Client: My target is a Streptomyces serine protease: MLSHEDALAEARAFLDRTLTDGQYTIVLQPELTKEHAVAWAVRFDSQEHLDTGDMTRAPFTRVVIVPKDGAEPPYFPPSHLSVAELNARLAGPAGSAGPAPVASGT
The starting nanobody is: EVQLVESGGGLVQAGGSLRLSCVASGITSDGDIMAWYRQPPGNERDWVATIEGSSTMYADSVKGRFTVSRDNAKNTLYLQMNSLEPEDTATYYCWDIDNVIWGQGTLVTVSS
How does it sit on the target?

Consultant: Every structure and outcome here is a computed prediction, untested by experiment. Numbering runs sequentially along each chain, not by an antibody scheme.

In the binder's CDR2, T50, E52, S55 and M57 gather around target M55, and E52 forms a salt bridge with target R62. I33 in CDR1 also rests against R62. In CDR3, I97 lies against target R43, R62 and V63, D98 pairs with R43, and V100 meets target I65 and L90. The framework takes part too: W47 covers target F60, while R45, Y93 and W102 surround target V83, with W102 also reaching target L86.

Client: What happens with M57L?

Consultant: Binder M57 rests against target M55. With leucine, computed binding is essentially unchanged, and the starting design remains the template, the best design so far and the base for each variant. L57 only grazes target M55 and T56, suggesting that close packing here contributes little.

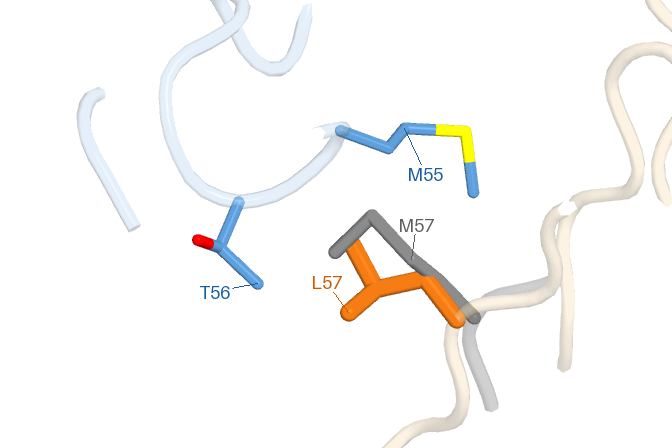
M57L beside target M55 and T56, with the old side chain gray, the new one orange and target residues blue. These views use one predicted model apiece and draw its polar contacts as dashes; some don't hold up in repeat predictions, and the text doesn't count them.

Client: And E52Q?

Consultant: E52 touches target M55 and pairs with target R62. Computed binding goes down sharply, and no reliable pose emerges. Glutamine is about the same size but neutral, so the lost salt bridge is the likely cause.

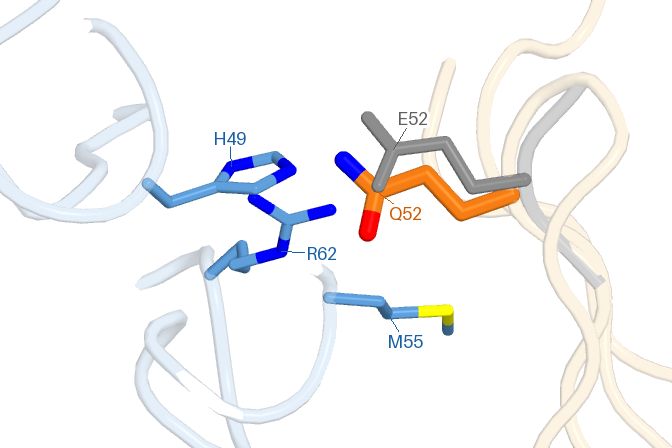
E52Q laid onto the earlier pose, with target H49, M55 and R62.

Client: What about T56G in the binder?

Consultant: That threonine only brushes target M55. The swap sends computed binding down. Glycine keeps the faint contact, but binder R45 loses its packing against target V83. Glycine's flexibility may loosen the backbone around CDR2.

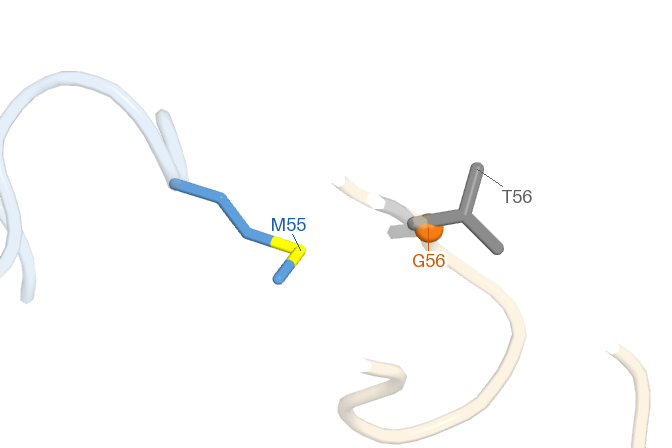
Binder T56G next to target M55.

Client: How does I33E fare?

Consultant: I33 leans on target R62. Computed binding goes far down, leaving the binder's placement uncertain. An acid near an arginine can look attractive, but this position probably needs a nonpolar surface against the arginine's hydrocarbon stem.

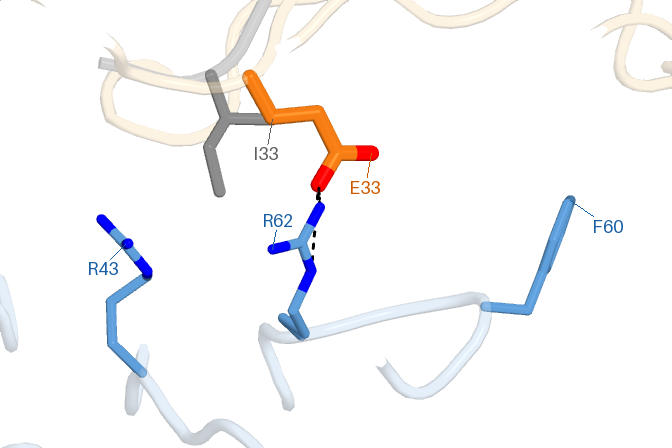
I33E with target R43, F60 and R62.

Client: What does I97H do?

Consultant: I97 contacts target R43, R62 and V63. With histidine, computed binding goes down. There is no dependable pose to inspect, though a rigid ring may fit poorly beside the two arginines.

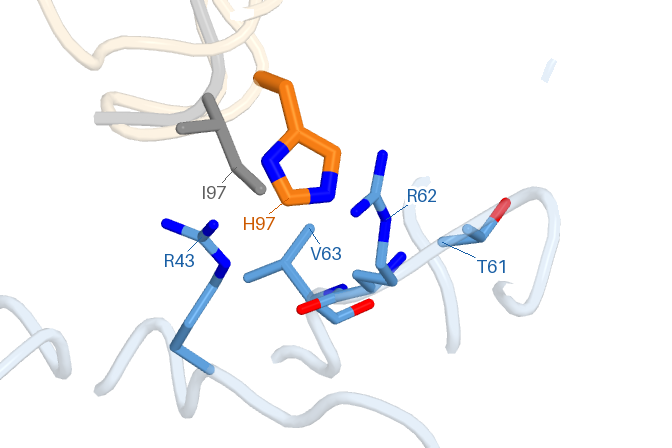
I97H among target R43, T61, R62 and V63.

Client: And T50E?

Consultant: T50 sits against target M55. Here computed binding drops steeply, and the variant has no settled pose. A longer, charged side chain is probably hard to accommodate against the nonpolar methionine.

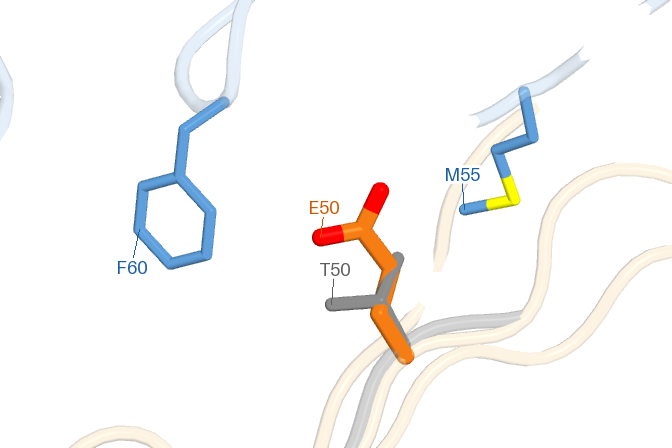
T50E superimposed on the earlier pose, with target M55 and F60.

Client: What about I97D?

Consultant: This replaces the isoleucine lying against target R43, R62 and V63. Computed binding goes down a long way, with no trustworthy pose. Aspartate may give up the packing while being too short to place its charge usefully.

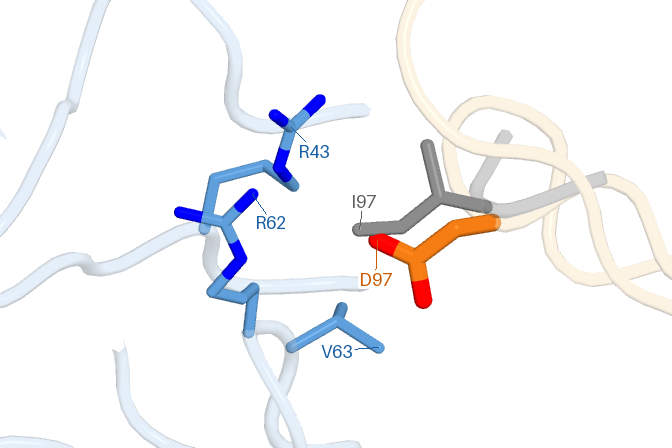
I97D laid onto the earlier pose, with target R43, R62 and V63.

Client: How does E52T turn out?

Consultant: The glutamate again starts out touching target M55 and bridging to R62. Threonine takes computed binding far down, and the pose is unresolved. Two different neutral replacements now point to the importance of the negative charge.

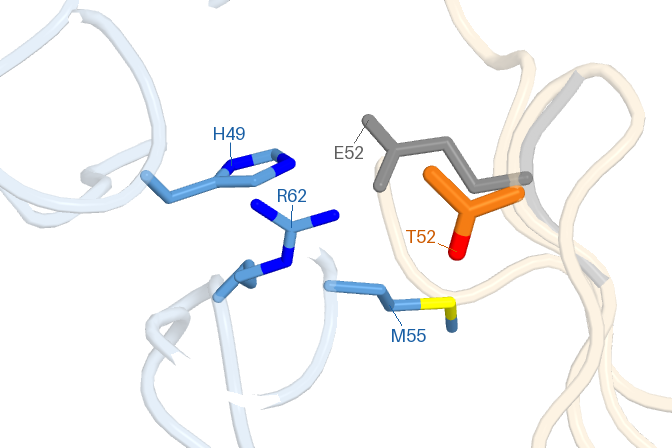
E52T overlaid on the earlier pose, with target H49, M55 and R62.

Client: And T28Y?

Consultant: T28, in CDR1, has no steady contact with the target. Computed binding stays about level, so the swap is not kept. Tyrosine finds no partner either. Binder I33, E52 and D98 gain contacts with target R43 while binder R45 leaves target V83, apparently to little net effect.

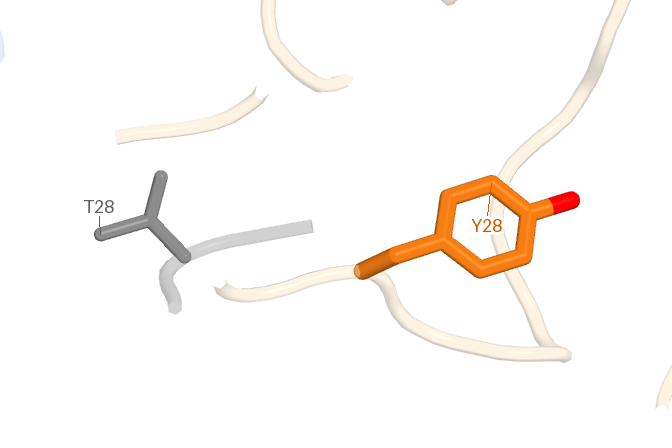
T28Y with the old binder laid onto the new pose and no target residue near enough to draw.

Client: What happens with I97E?

Consultant: The template still has isoleucine against target R43, R62 and V63. Computed binding goes up, and this variant becomes the template. E97 keeps packing against R62 and V63 and adds hydrogen bonds to their backbone. Elsewhere, binder R45 bonds to the backbone of target S79, binder N99 gains a backbone hydrogen bond with target H36, and binder E52 loses its contact with target M55. Being one carbon longer than aspartate, glutamate can plausibly pack with its stem and still reach the backbone with its tip.

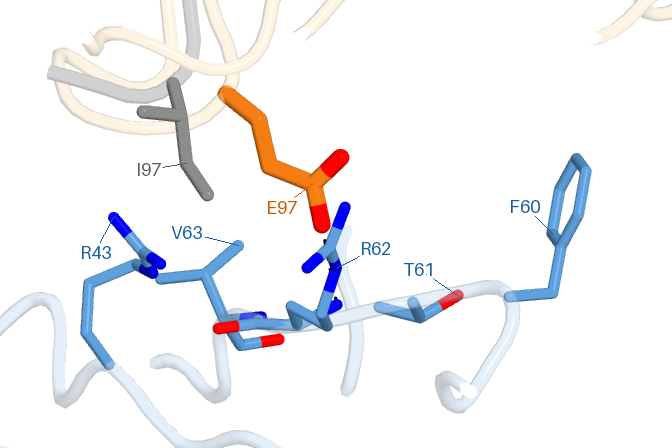
I97E with target R43, F60, T61, R62 and V63.

Client: What does I33Q do on that template?

Consultant: I33 now rests on both target R43 and R62. Computed binding falls heavily, with no reliable placement. Neutral glutamine suffers as glutamate did, which suggests that the branched, nonpolar side chain is what matters.

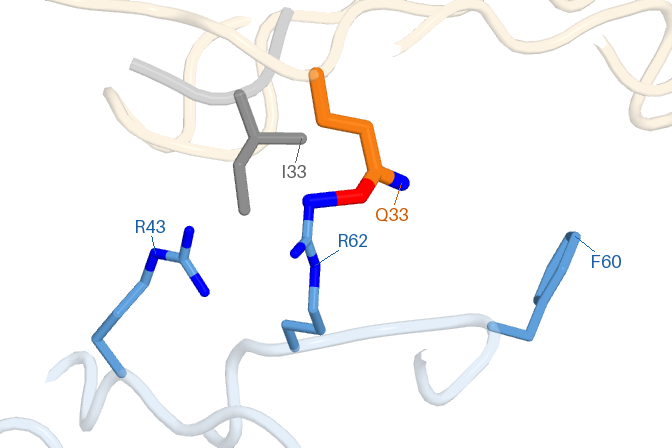
I33Q beside target R43, F60 and R62.

Client: And N99F?

Consultant: N99 hydrogen-bonds to target K34 and has that backbone bond with H36. Phenylalanine brings computed binding down. The backbone bond survives, but the ring merely lies against K34. Binder R45 also loses target S79 and V83, and binder W102 loses a backbone hydrogen bond with target N87. Trading a polar contact for bulk may disturb the wider interface.

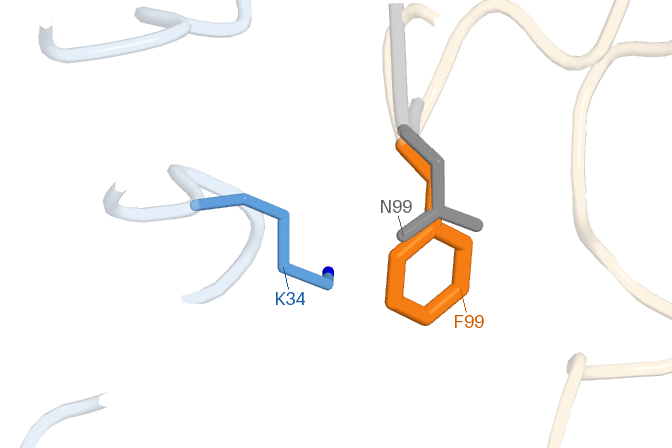
N99F next to target K34.

Client: What about G31D?

Consultant: G31, in CDR1, makes no lasting target contact. Computed binding goes up, so the template now carries G31D+I97E. D31 has no steady partner either, and binder E97 loses its packing against target R62, so the contacts do not explain the gain. Aspartate might restrain the loop or complement the target's basic residues from a distance.

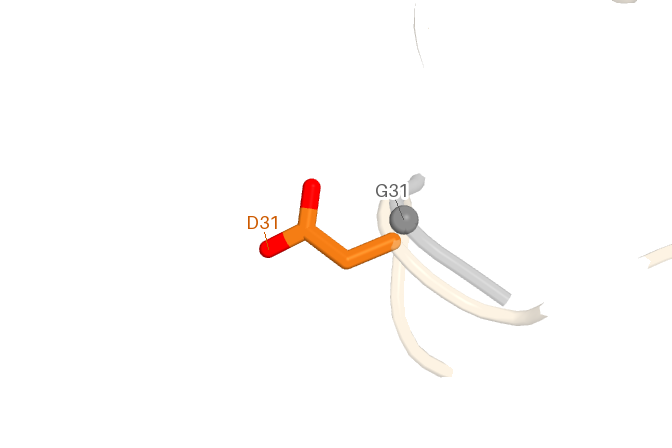
G31D, with no target residue close enough to be shown.

Client: How does I101T fare?

Consultant: Binder I101 just grazes target N87. With threonine, computed binding goes down. The same faint contact remains, leaving no clear explanation at the interface. A larger nonpolar residue may help support CDR3 itself.

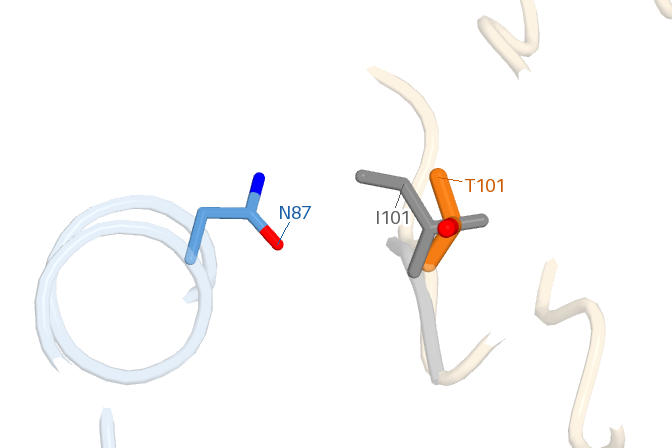
I101T beside target N87.

Client: And binder T56D?

Consultant: The threonine lightly touches target M55. Computed binding hardly moves, and the template stays. Aspartate touches M55 just as lightly, which fits the idea that glycine's earlier cost came from flexibility.

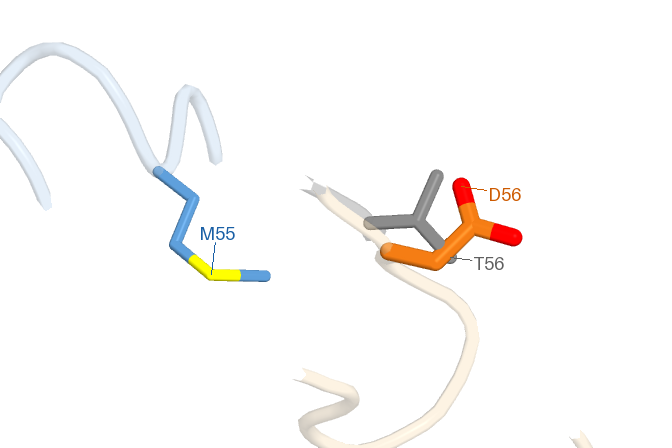
Binder T56D near target M55.

Client: What does D98Q do?

Consultant: D98 lies against target R43 and forms a salt bridge with it. Computed binding goes down sharply. The binder shifts, with Q98 hydrogen-bonding to R43 and resting on target K34. Binder E52 gains a salt bridge to R43, and binder S55 meets target M55. These contacts apparently cannot replace the original charge pair.

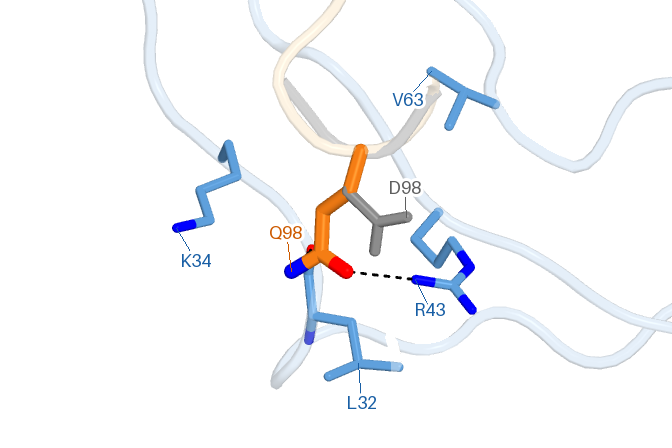
D98Q with target L32, K34, R43 and V63.

Client: And D98F?

Consultant: This replaces the same aspartate paired with target R43. The result is a large drop in computed binding. In an altered pose, F98 lies against target R43 and R62, and binder Y37, E97 and V100 pick up target P78, T61 and P77, respectively. Binder I33 loses target R43, and binder M57 loses target T56. Even with binder E52 moved away from the like charge of target D45, packing seems a poor substitute for the salt bridge.

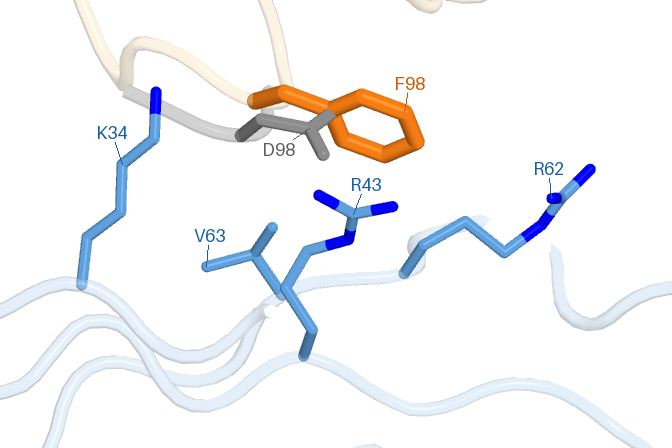
D98F with target K34, R43, R62 and V63.

Client: What about I101L?

Consultant: The isoleucine has only its glancing contact with target N87. Computed binding is about the same, and the swap is not carried forward. The pose moves, although leucine still brushes N87. Set beside the threonine result, this suggests that nonpolar bulk matters more here than exact shape.

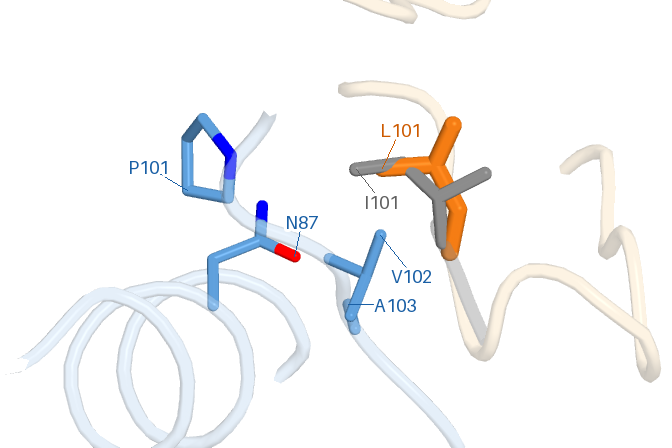
Binder I101L with target N87, P101, V102 and A103.

Client: Which design comes out best overall?

Consultant: The one carrying G31D+I97E: EVQLVESGGGLVQAGGSLRLSCVASGITSDDDIMAWYRQPPGNERDWVATIEGSSTMYADSVKGRFTVSRDNAKNTLYLQMNSLEPEDTATYYCWDEDNVIWGQGTLVTVSS
Its computed binding is far above that of the starting design, though confidence in the predicted interface is only moderate.

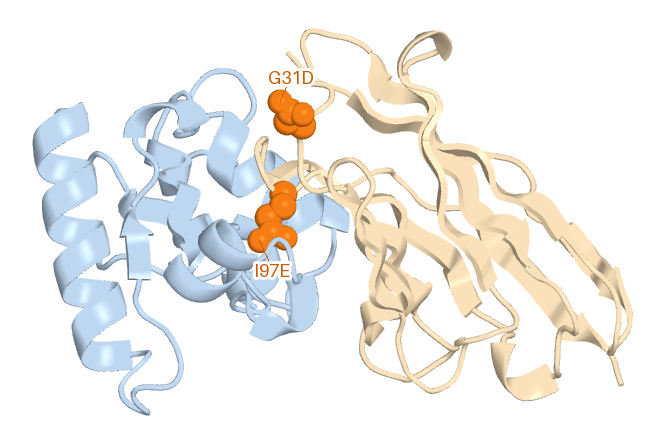
The whole final complex, with the target pale blue, the binder pale orange and the G31D+I97E side chains as orange spheres.

Client: So what does this target want from a binder?

Consultant: The predictions favor well-placed acids around target R43 and R62: binder D98 to pair with R43, E52 to pair with R62, and E97 to reach the backbone of R62 while lying against target V63. Nonpolar I33 rests on both arginines. Aspartate is also favored at binder position 31, for reasons the contacts leave open, and asparagine does better than phenylalanine at 99, near target K34.

Around that center, the modelled interface is largely packing. Binder T50 and M57 meet target M55, W47 meets target F60, and Y93, W95, V100 and W102 cover a patch formed by target V63, I65, P77, V83, L86 and L90. Binder R45 adds bonds to the backbone of target S79 and L81, and binder D32 pairs with target K34. Of these binder residues, only T50 and M57 are tested by a swap, so the importance of the rest is inferred from the pose.

The predictions argue against neutralizing binder position 52 or 98, making 33 or 101 polar, putting glutamate at 50 or glycine at 56, and using aspartate or histidine at 97. T28Y, T56D, M57L and I101L are tolerated without benefit. Negative charge alone is not enough: at the contact surface, it appears to help only where the side chain has the position and length to reach a partner.